# Mutating a nanobody against a DUF1330 protein

The starting design is a 126-residue nanobody that sits on a mostly helical face of its target, a bacterial DUF1330 domain-containing protein.

Target: MSAYVIVEVTVTNPEPYAGYRDLATASVARHGGRFLVRGGQTTTLEGGWQPERFVVIEFPSVEAARAFYYSDDYQEALKVRLANSTGRAFIVEGVAPPA

Starting nanobody: EVQLVESGGGLVQPGGSLRLSCAASGRSISTFLLAWYRQAPGKGRELVAGITTKGSTFYADSVKGRFTISRDNAKNTLYLQMNSLRPEDTAVYYCAAYDVSLGSISRNPKGPKSYWGQGTLVTVSS

Predicted starting complex, target first:
Amino acid sequence: MSAYVIVEVTVTNPEPYAGYRDLATASVARHGGRFLVRGGQTTTLEGGWQPERFVVIEFPSVEAARAFYYSDDYQEALKVRLANSTGRAFIVEGVAPPA
Amino acid sequence: EVQLVESGGGLVQPGGSLRLSCAASGRSISTFLLAWYRQAPGKGRELVAGITTKGSTFYADSVKGRFTISRDNAKNTLYLQMNSLRPEDTAVYYCAAYDVSLGSISRNPKGPKSYWGQGTLVTVSS
């Protein structure tokens, strides 16, 4: 089952954050991920909330998503993100593919 | 409080090699995530390669297999070995350092400091 790393971010320091985005691109590719959403425009339908920046990264499994997130290369890039943004991140499992 | 100075750029023919160095002074690089970026004329700056404090490396797809990033913490120096150079590798190459020590601010509006060199020009032309 595919798994998705979801990141909601408010960027506080744009230039260092842009450096993180490049590091993250290389790290995601190294660990077999694929960006499905990367800062695309959002439209609020209900609840009054609109993220500034929303990211969805697909991985082939929860295990792969965790391996990426906790990898040495991503964890160091992550320090740059956390220092230059606020937000939250989580992993969600996808649906099973049709039989 | 970290100064970075790149060297080793120059003119080289396609298929040639160059080795870039980035000498750091002021602080030890041992707690820094290090990277090489490049900027071609009229283009935005892009990541070439990065190397973690523990030595893990990652590369842009366009240079993978041709470029090798390395660090020597004892000499306080970052390197980029560039092989099989192509005209599209022509750019100003910049060394960057990100302070990723545990004492860095995780929620400061200014964030941890990043440091940049002045750049070294690499021209790949016949």

Residues are numbered sequentially along each chain, not by an antibody scheme. All structures and binding effects described here are computed, not measured.

In the binder's CDR2 loop, T52, T53 and S56 hydrogen-bond to an acidic target patch at D72 and E76, while F58 lies against target L23, A26 and D73. CDR1 meets target E76, and CDR3 reaches target N13, K79, V80 and A83. The framework contacts target E15, D22 and L23.

Each mutant is made from, and compared with, the best design so far, called the parent.

## T53E

Binder T53 rests against target E76 and hydrogen-bonds to it through both backbone and side chain. With glutamate here, predicted affinity falls, and the mutant has no reliable placement on the target. The likely cause is that a hydroxyl donor gives way to a carboxylate facing another carboxylate.

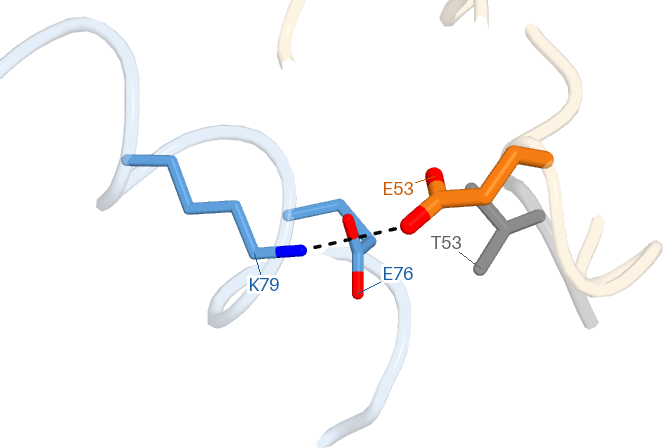
T53E, with the old side chain in gray, the new one in orange, and target E76 and K79 in blue. Only one of the repeated predictions is pictured each time, with dashes for its possible hydrogen bonds; some don't hold up in repeat predictions, and the text doesn't count them.

## S56L

Binder S56, also in CDR2, touches target D72 and forms a hydrogen bond with it. Leucine is computed to be unfavorable, leaving the binding geometry uncertain. Its side chain cannot form that bond and may be too bulky for the site.

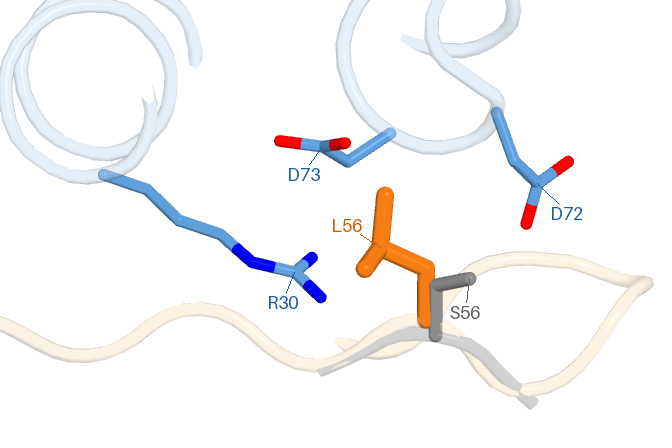
S56L laid onto the parent's pose, near target R30, D72 and D73.

## L33M/S56T/S106Y

These mutations span the binder's loops: L33 in CDR1 lies against target E76, S56 bonds to target D72, and S106 in CDR3 grazes target L82. Predicted affinity decreases, and no dependable complex emerges. Threonine keeps a hydroxyl, but all three side chains change shape, so none can be blamed individually.

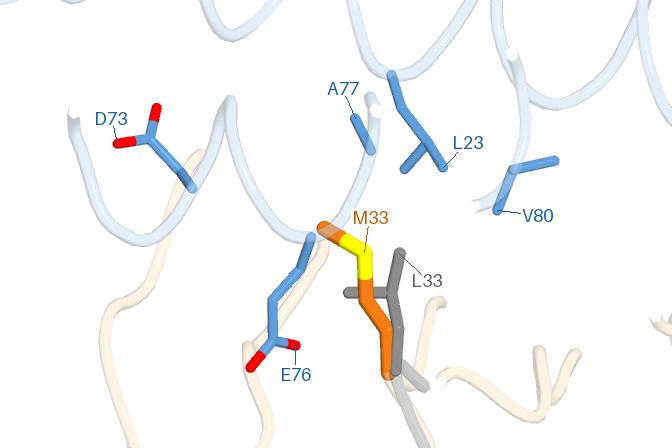
L33M beside target L23, D73, E76, A77 and V80.

## Y59F/V100I/N108M

Binder Y59 in CDR2 lightly touches target A26. In CDR3, V100 contacts target K79 and makes a backbone hydrogen bond to it, while N108 brushes target N13 and A83. Predicted affinity rises, and this mutant becomes the parent.

Binder I100 now lies against both E76 and K79 of the target, although the backbone bond is no longer seen. Binder F59 still grazes target A26, and M108 has no persistent partner. Isoleucine's extra carbon may cover more of the aliphatic stems of the two charged residues, but its effect cannot be separated from those of the other mutations.

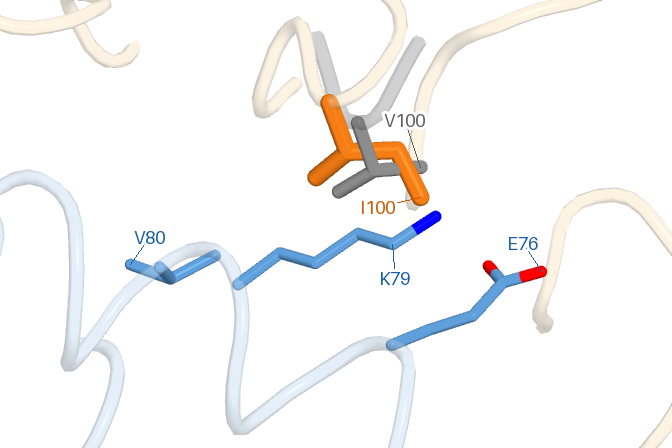
V100I beside target E76, K79 and V80.

## L33V

Binder L33, which rests on target E76, is shortened to valine. Predicted affinity falls sharply, and the nanobody cannot be placed with confidence. A shorter side chain that branches next to the backbone probably fills the space less well than leucine.

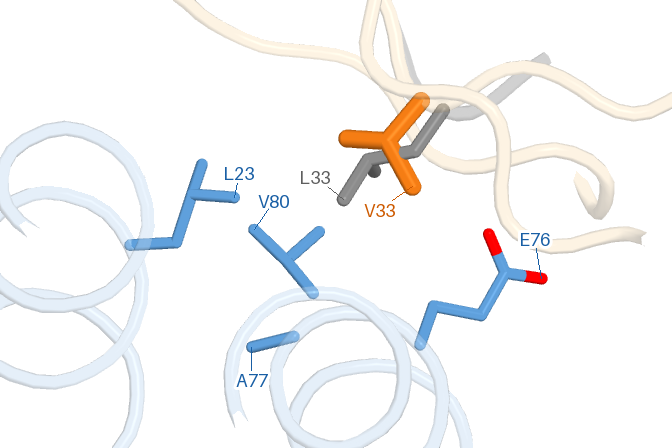
L33V with target L23, E76, A77 and V80.

## T52S

Binder T52 hydrogen-bonds to target D72 and nestles against target D72, D73 and E76. Serine is computed to be strongly unfavorable, with no trustworthy pose. Because the hydroxyl remains, the result suggests that threonine's methyl group matters, either for packing or for orienting the hydrogen bond.

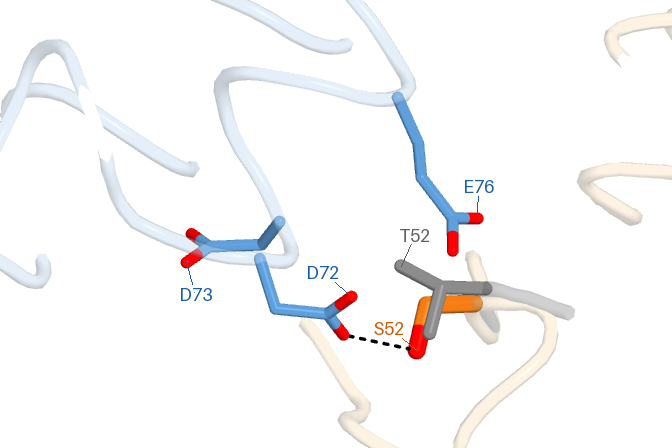
T52S with target D72, D73 and E76.

## L33F

An aromatic ring replaces the binder leucine next to target E76. Predicted affinity is much lower than the parent's. The new contacts are uncertain, but hydrophobicity alone seems insufficient: a broad, rigid ring may not fit where leucine does.

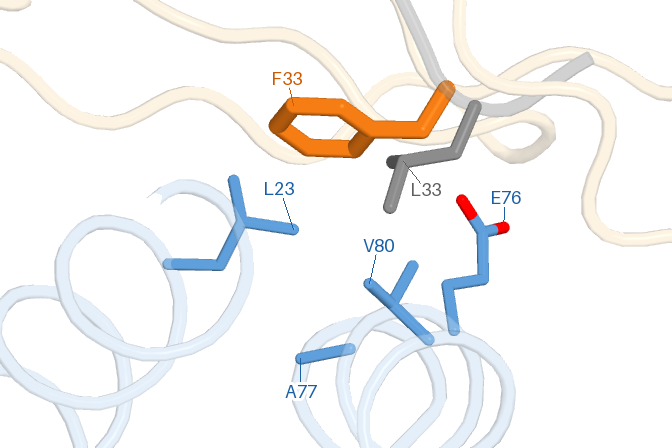
L33F near target L23, E76, A77 and V80.

## L33Y

Tyrosine at binder position 33 brings both a ring and a hydroxyl to the contact with target E76. Predicted affinity decreases greatly, and the complex is poorly defined. Any hydrogen bond the hydroxyl might offer apparently fails to offset the change in shape.

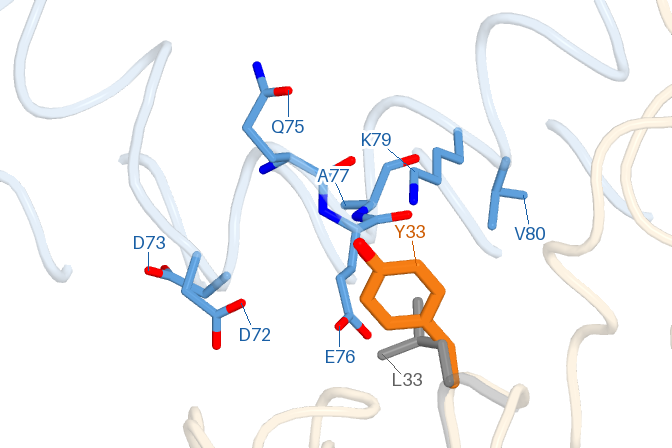
L33Y laid onto the parent's pose, among target residues including D73, E76, A77 and V80.

## L33I/T53N/P112H

Binder L33 and T53 both engage target E76, while P112 in CDR3 leans on target A83. The combination is computed to be highly unfavorable and yields no reliable arrangement. Isoleucine moves a branch, asparagine repositions a hydrogen-bond donor, and histidine removes proline's backbone restraint; any of these could contribute.

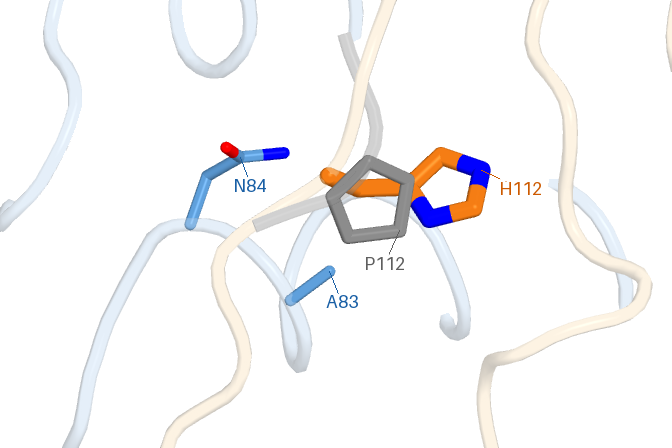
P112H laid onto the parent's pose, beside target A83 and N84.

## F59V/I100H/G111L

Binder I100 contacts target E76 and K79, whereas binder F59 only skims target A26, and binder G111 skims target N13 and A83. Predicted affinity falls steeply, leaving the pose unresolved. Histidine may suit the aliphatic contact poorly, or leucine may hinder a loop shape that glycine allows, but no single mutation is isolated.

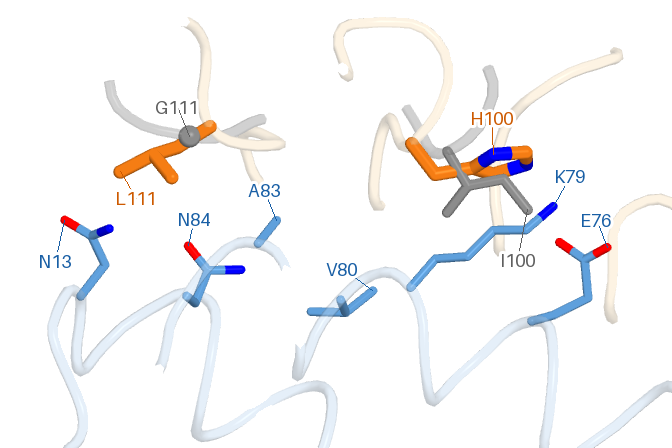
I100H and G111L with target N13, E76, K79, V80, A83 and N84.

## Y98F

In the parent, Y98 of CDR3 sits against target L23 and V80. Without its hydroxyl, predicted affinity is lower and the placement is uncertain. Phenylalanine retains the ring, so those hydrophobic contacts do not explain the loss.

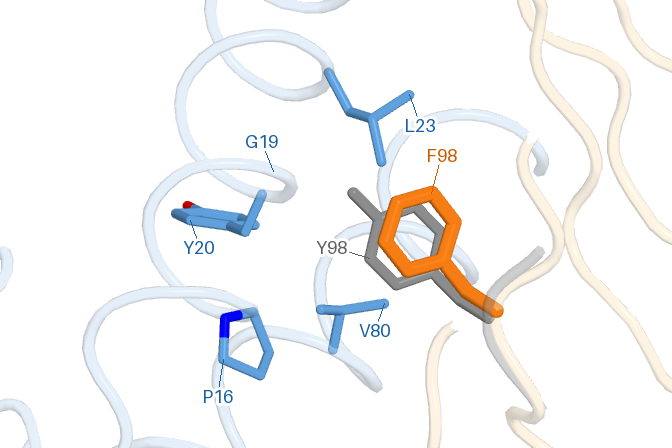
Y98F among target P16, G19, Y20, L23 and V80.

## T53I

Isoleucine keeps the branching of binder T53 but lacks the hydroxyl that bonds to target E76. Predicted affinity decreases markedly, and no convincing pose is found. Together with T53E, this points to a need for a small hydrogen-bond donor here.

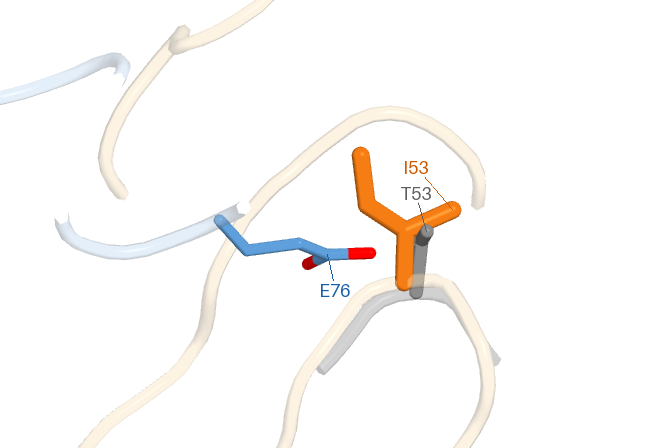
T53I laid onto the parent's pose, next to target E76.

## L33T/S106I/P112N

Binder L33 meets target E76, binder S106 brushes target L82 and A83, and binder P112 rests on target A83. Predicted affinity is far lower for the triple mutant, whose contacts cannot be assigned. Threonine resembles valine in shape, so position 33 could account for the loss, although the CDR3 mutations may share in it.

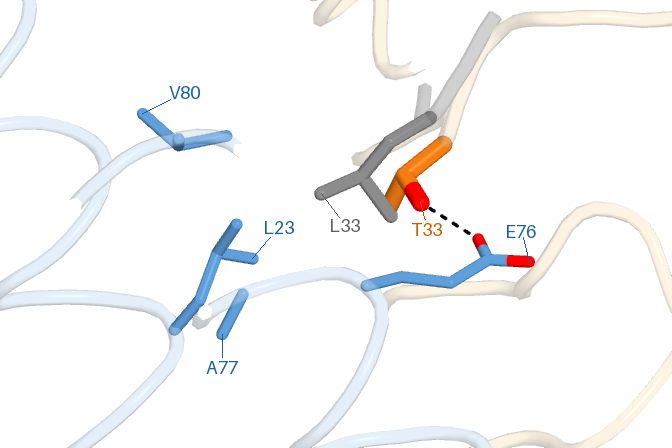
L33T beside target L23, E76, A77 and V80.

## F58K

The ring of binder F58 spans target L23, A26 and D73. Lysine is computed to be very unfavorable, and the nanobody has no clear position. Although lysine could in principle pair with the aspartate, a flexible, charged chain is probably a poor cover for the neighboring nonpolar surface.

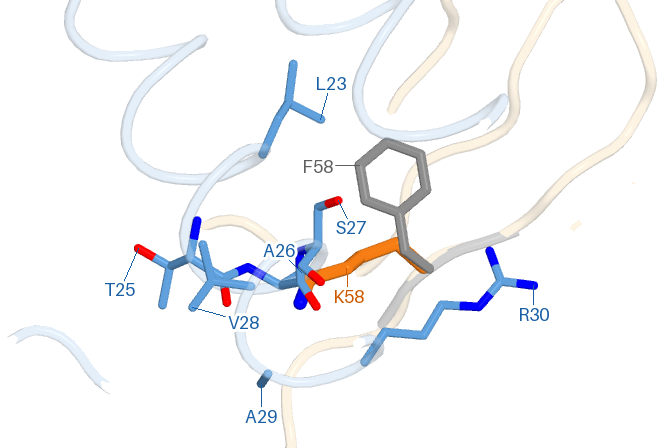
F58K laid onto the parent's pose, near target residues including L23, A26, S27 and R30.

## S104P

Binder S104 lies in CDR3 and makes no lasting contact with the target. With proline here, predicted affinity increases substantially, and the mutation is carried forward into a new parent.

The proline has no steady target partner either. The gains appear in CDR2, where binder S56 now also touches target D73, and binder F58 reaches target S27 and A77. Proline restricts the backbone and may favor a CDR3 shape that seats the whole nanobody better, though the contacts do not establish this.

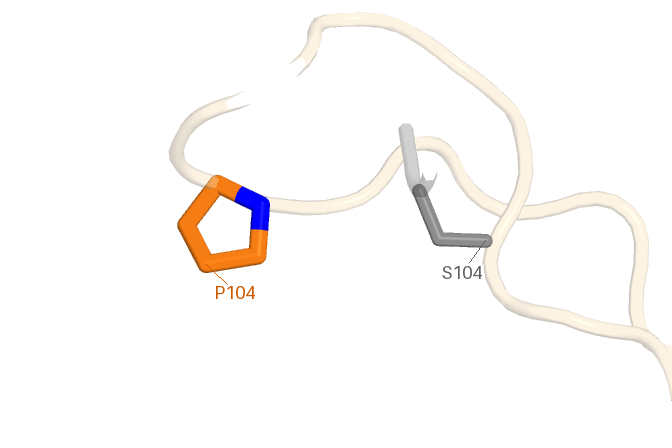
S104P, with the previous binder laid onto the new pose and no target residue close enough to draw.

## P112G

In this parent, binder P112 only grazes target P16. Predicted affinity decreases when glycine takes its place. The new residue makes glancing contacts with target P16, A83 and N84, which do little to explain the result; greater loop flexibility is a plausible cost.

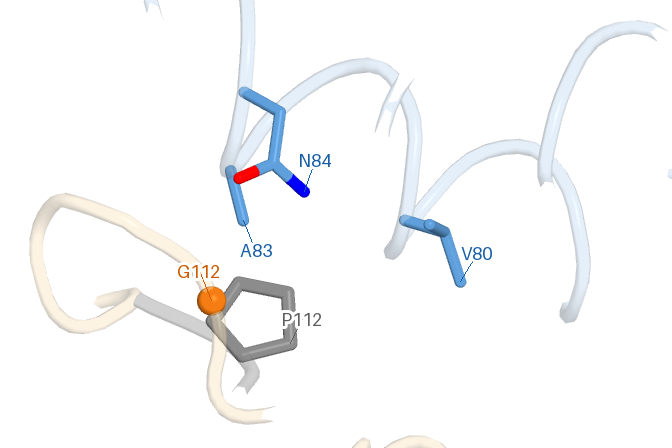
P112G near target V80, A83 and N84.

## Y98K

Binder Y98, which now lies against target V80, is changed to lysine. Predicted affinity falls a long way, and the binding mode becomes uncertain. Lysine removes both ring and hydroxyl, and its charge is probably ill suited to a nonpolar neighbor.

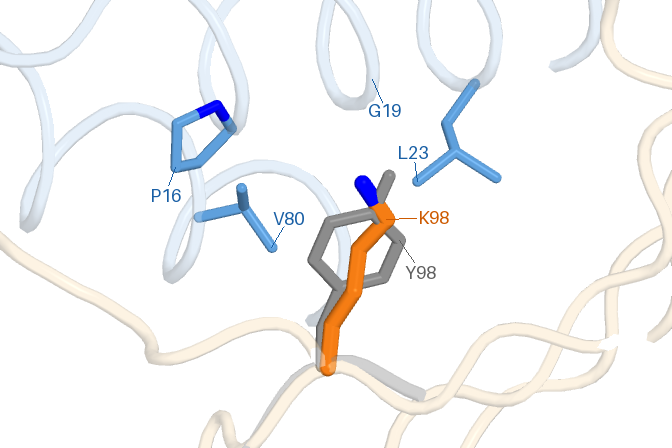
Y98K laid onto the parent's pose, with target P16, G19, L23 and V80.

## S56R

Binder S56 hydrogen-bonds to target D72 and contacts both that residue and target D73. Arginine is computed to be strongly unfavorable.

The longer side chain touches target D73 and R30, bringing two positive charges together, and the bond to target D72 disappears. Binder F58 also loses target S27 and A77. Arginine seems to overshoot its potential acidic partner and disturb the nearby packing.

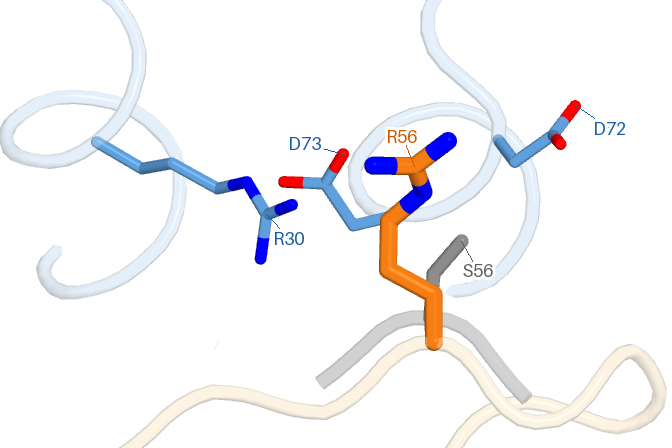
S56R with target R30, D72 and D73.

## S56N

Asparagine puts a neutral amide in place of the binder hydroxyl that bonds to target D72. Predicted affinity is much lower.

Binder N56 only brushes target R30, D72 and D73, and binder F58 again loses target S27 and A77. A new salt bridge from binder K54 to target D72 does not compensate. Serine's small size and bonding geometry thus appear to matter more than polarity alone.

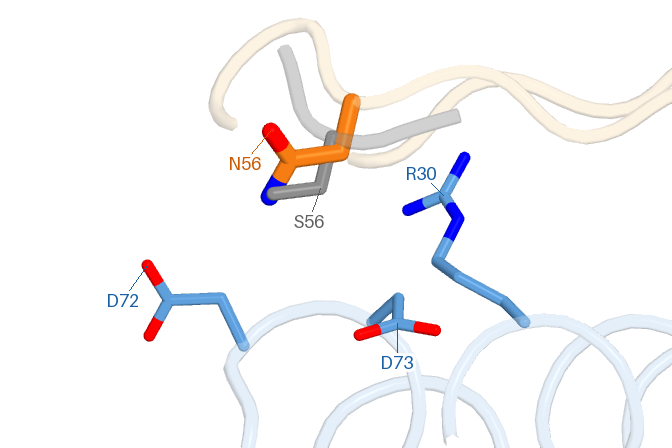
S56N with target R30, D72 and D73.

## The resulting design and its interface

The best design is Y59F/V100I/S104P/N108M. Its predicted affinity is much higher than that of the starting nanobody, and its interface is modelled with moderate confidence.

Final nanobody: EVQLVESGGGLVQPGGSLRLSCAASGRSISTFLLAWYRQAPGKGRELVAGITTKGSTFFADSVKGRFTISRDNAKNTLYLQMNSLRPEDTAVYYCAAYDISLGPISRMPKGPKSYWGQGTLVTVSS

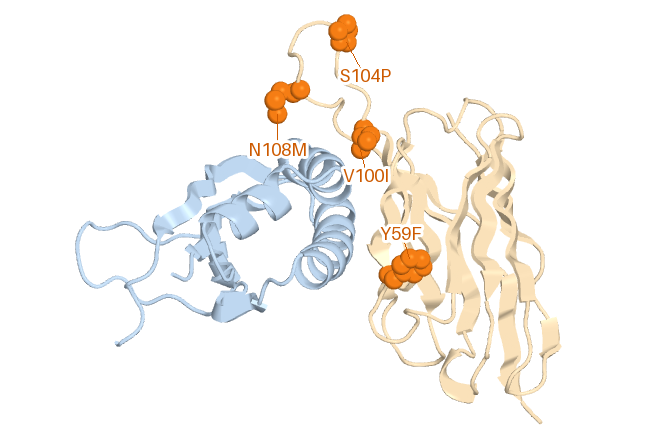
The whole final complex, with the target in pale blue, the binder in pale orange, and side chains that differ from the start as orange spheres.

Against the target's acidic patch of D72, D73 and E76, the predictions favor small hydroxyl side chains on the binder: threonine at 52 and 53, and serine at 56. Beside these they favor leucine at binder position 33, phenylalanine at 58 over target L23, A26 and A77, and tyrosine at 98 against target V80.

In CDR3 they favor proline at 104 and 112, probably for loop shape. Binder I100 covers target E76 and K79, and binder M108 reaches target L82 in the final complex, but these two are supported only as a set with F59.

The predictions argue against larger residues at binder position 56, loss of the hydroxyl at 53, lysine at 58 or 98, and a shorter or aromatic side chain at 33. Even conservative mutations such as T52S and Y98F lower predicted affinity, which suggests that this target needs a close match of shape as well as chemistry.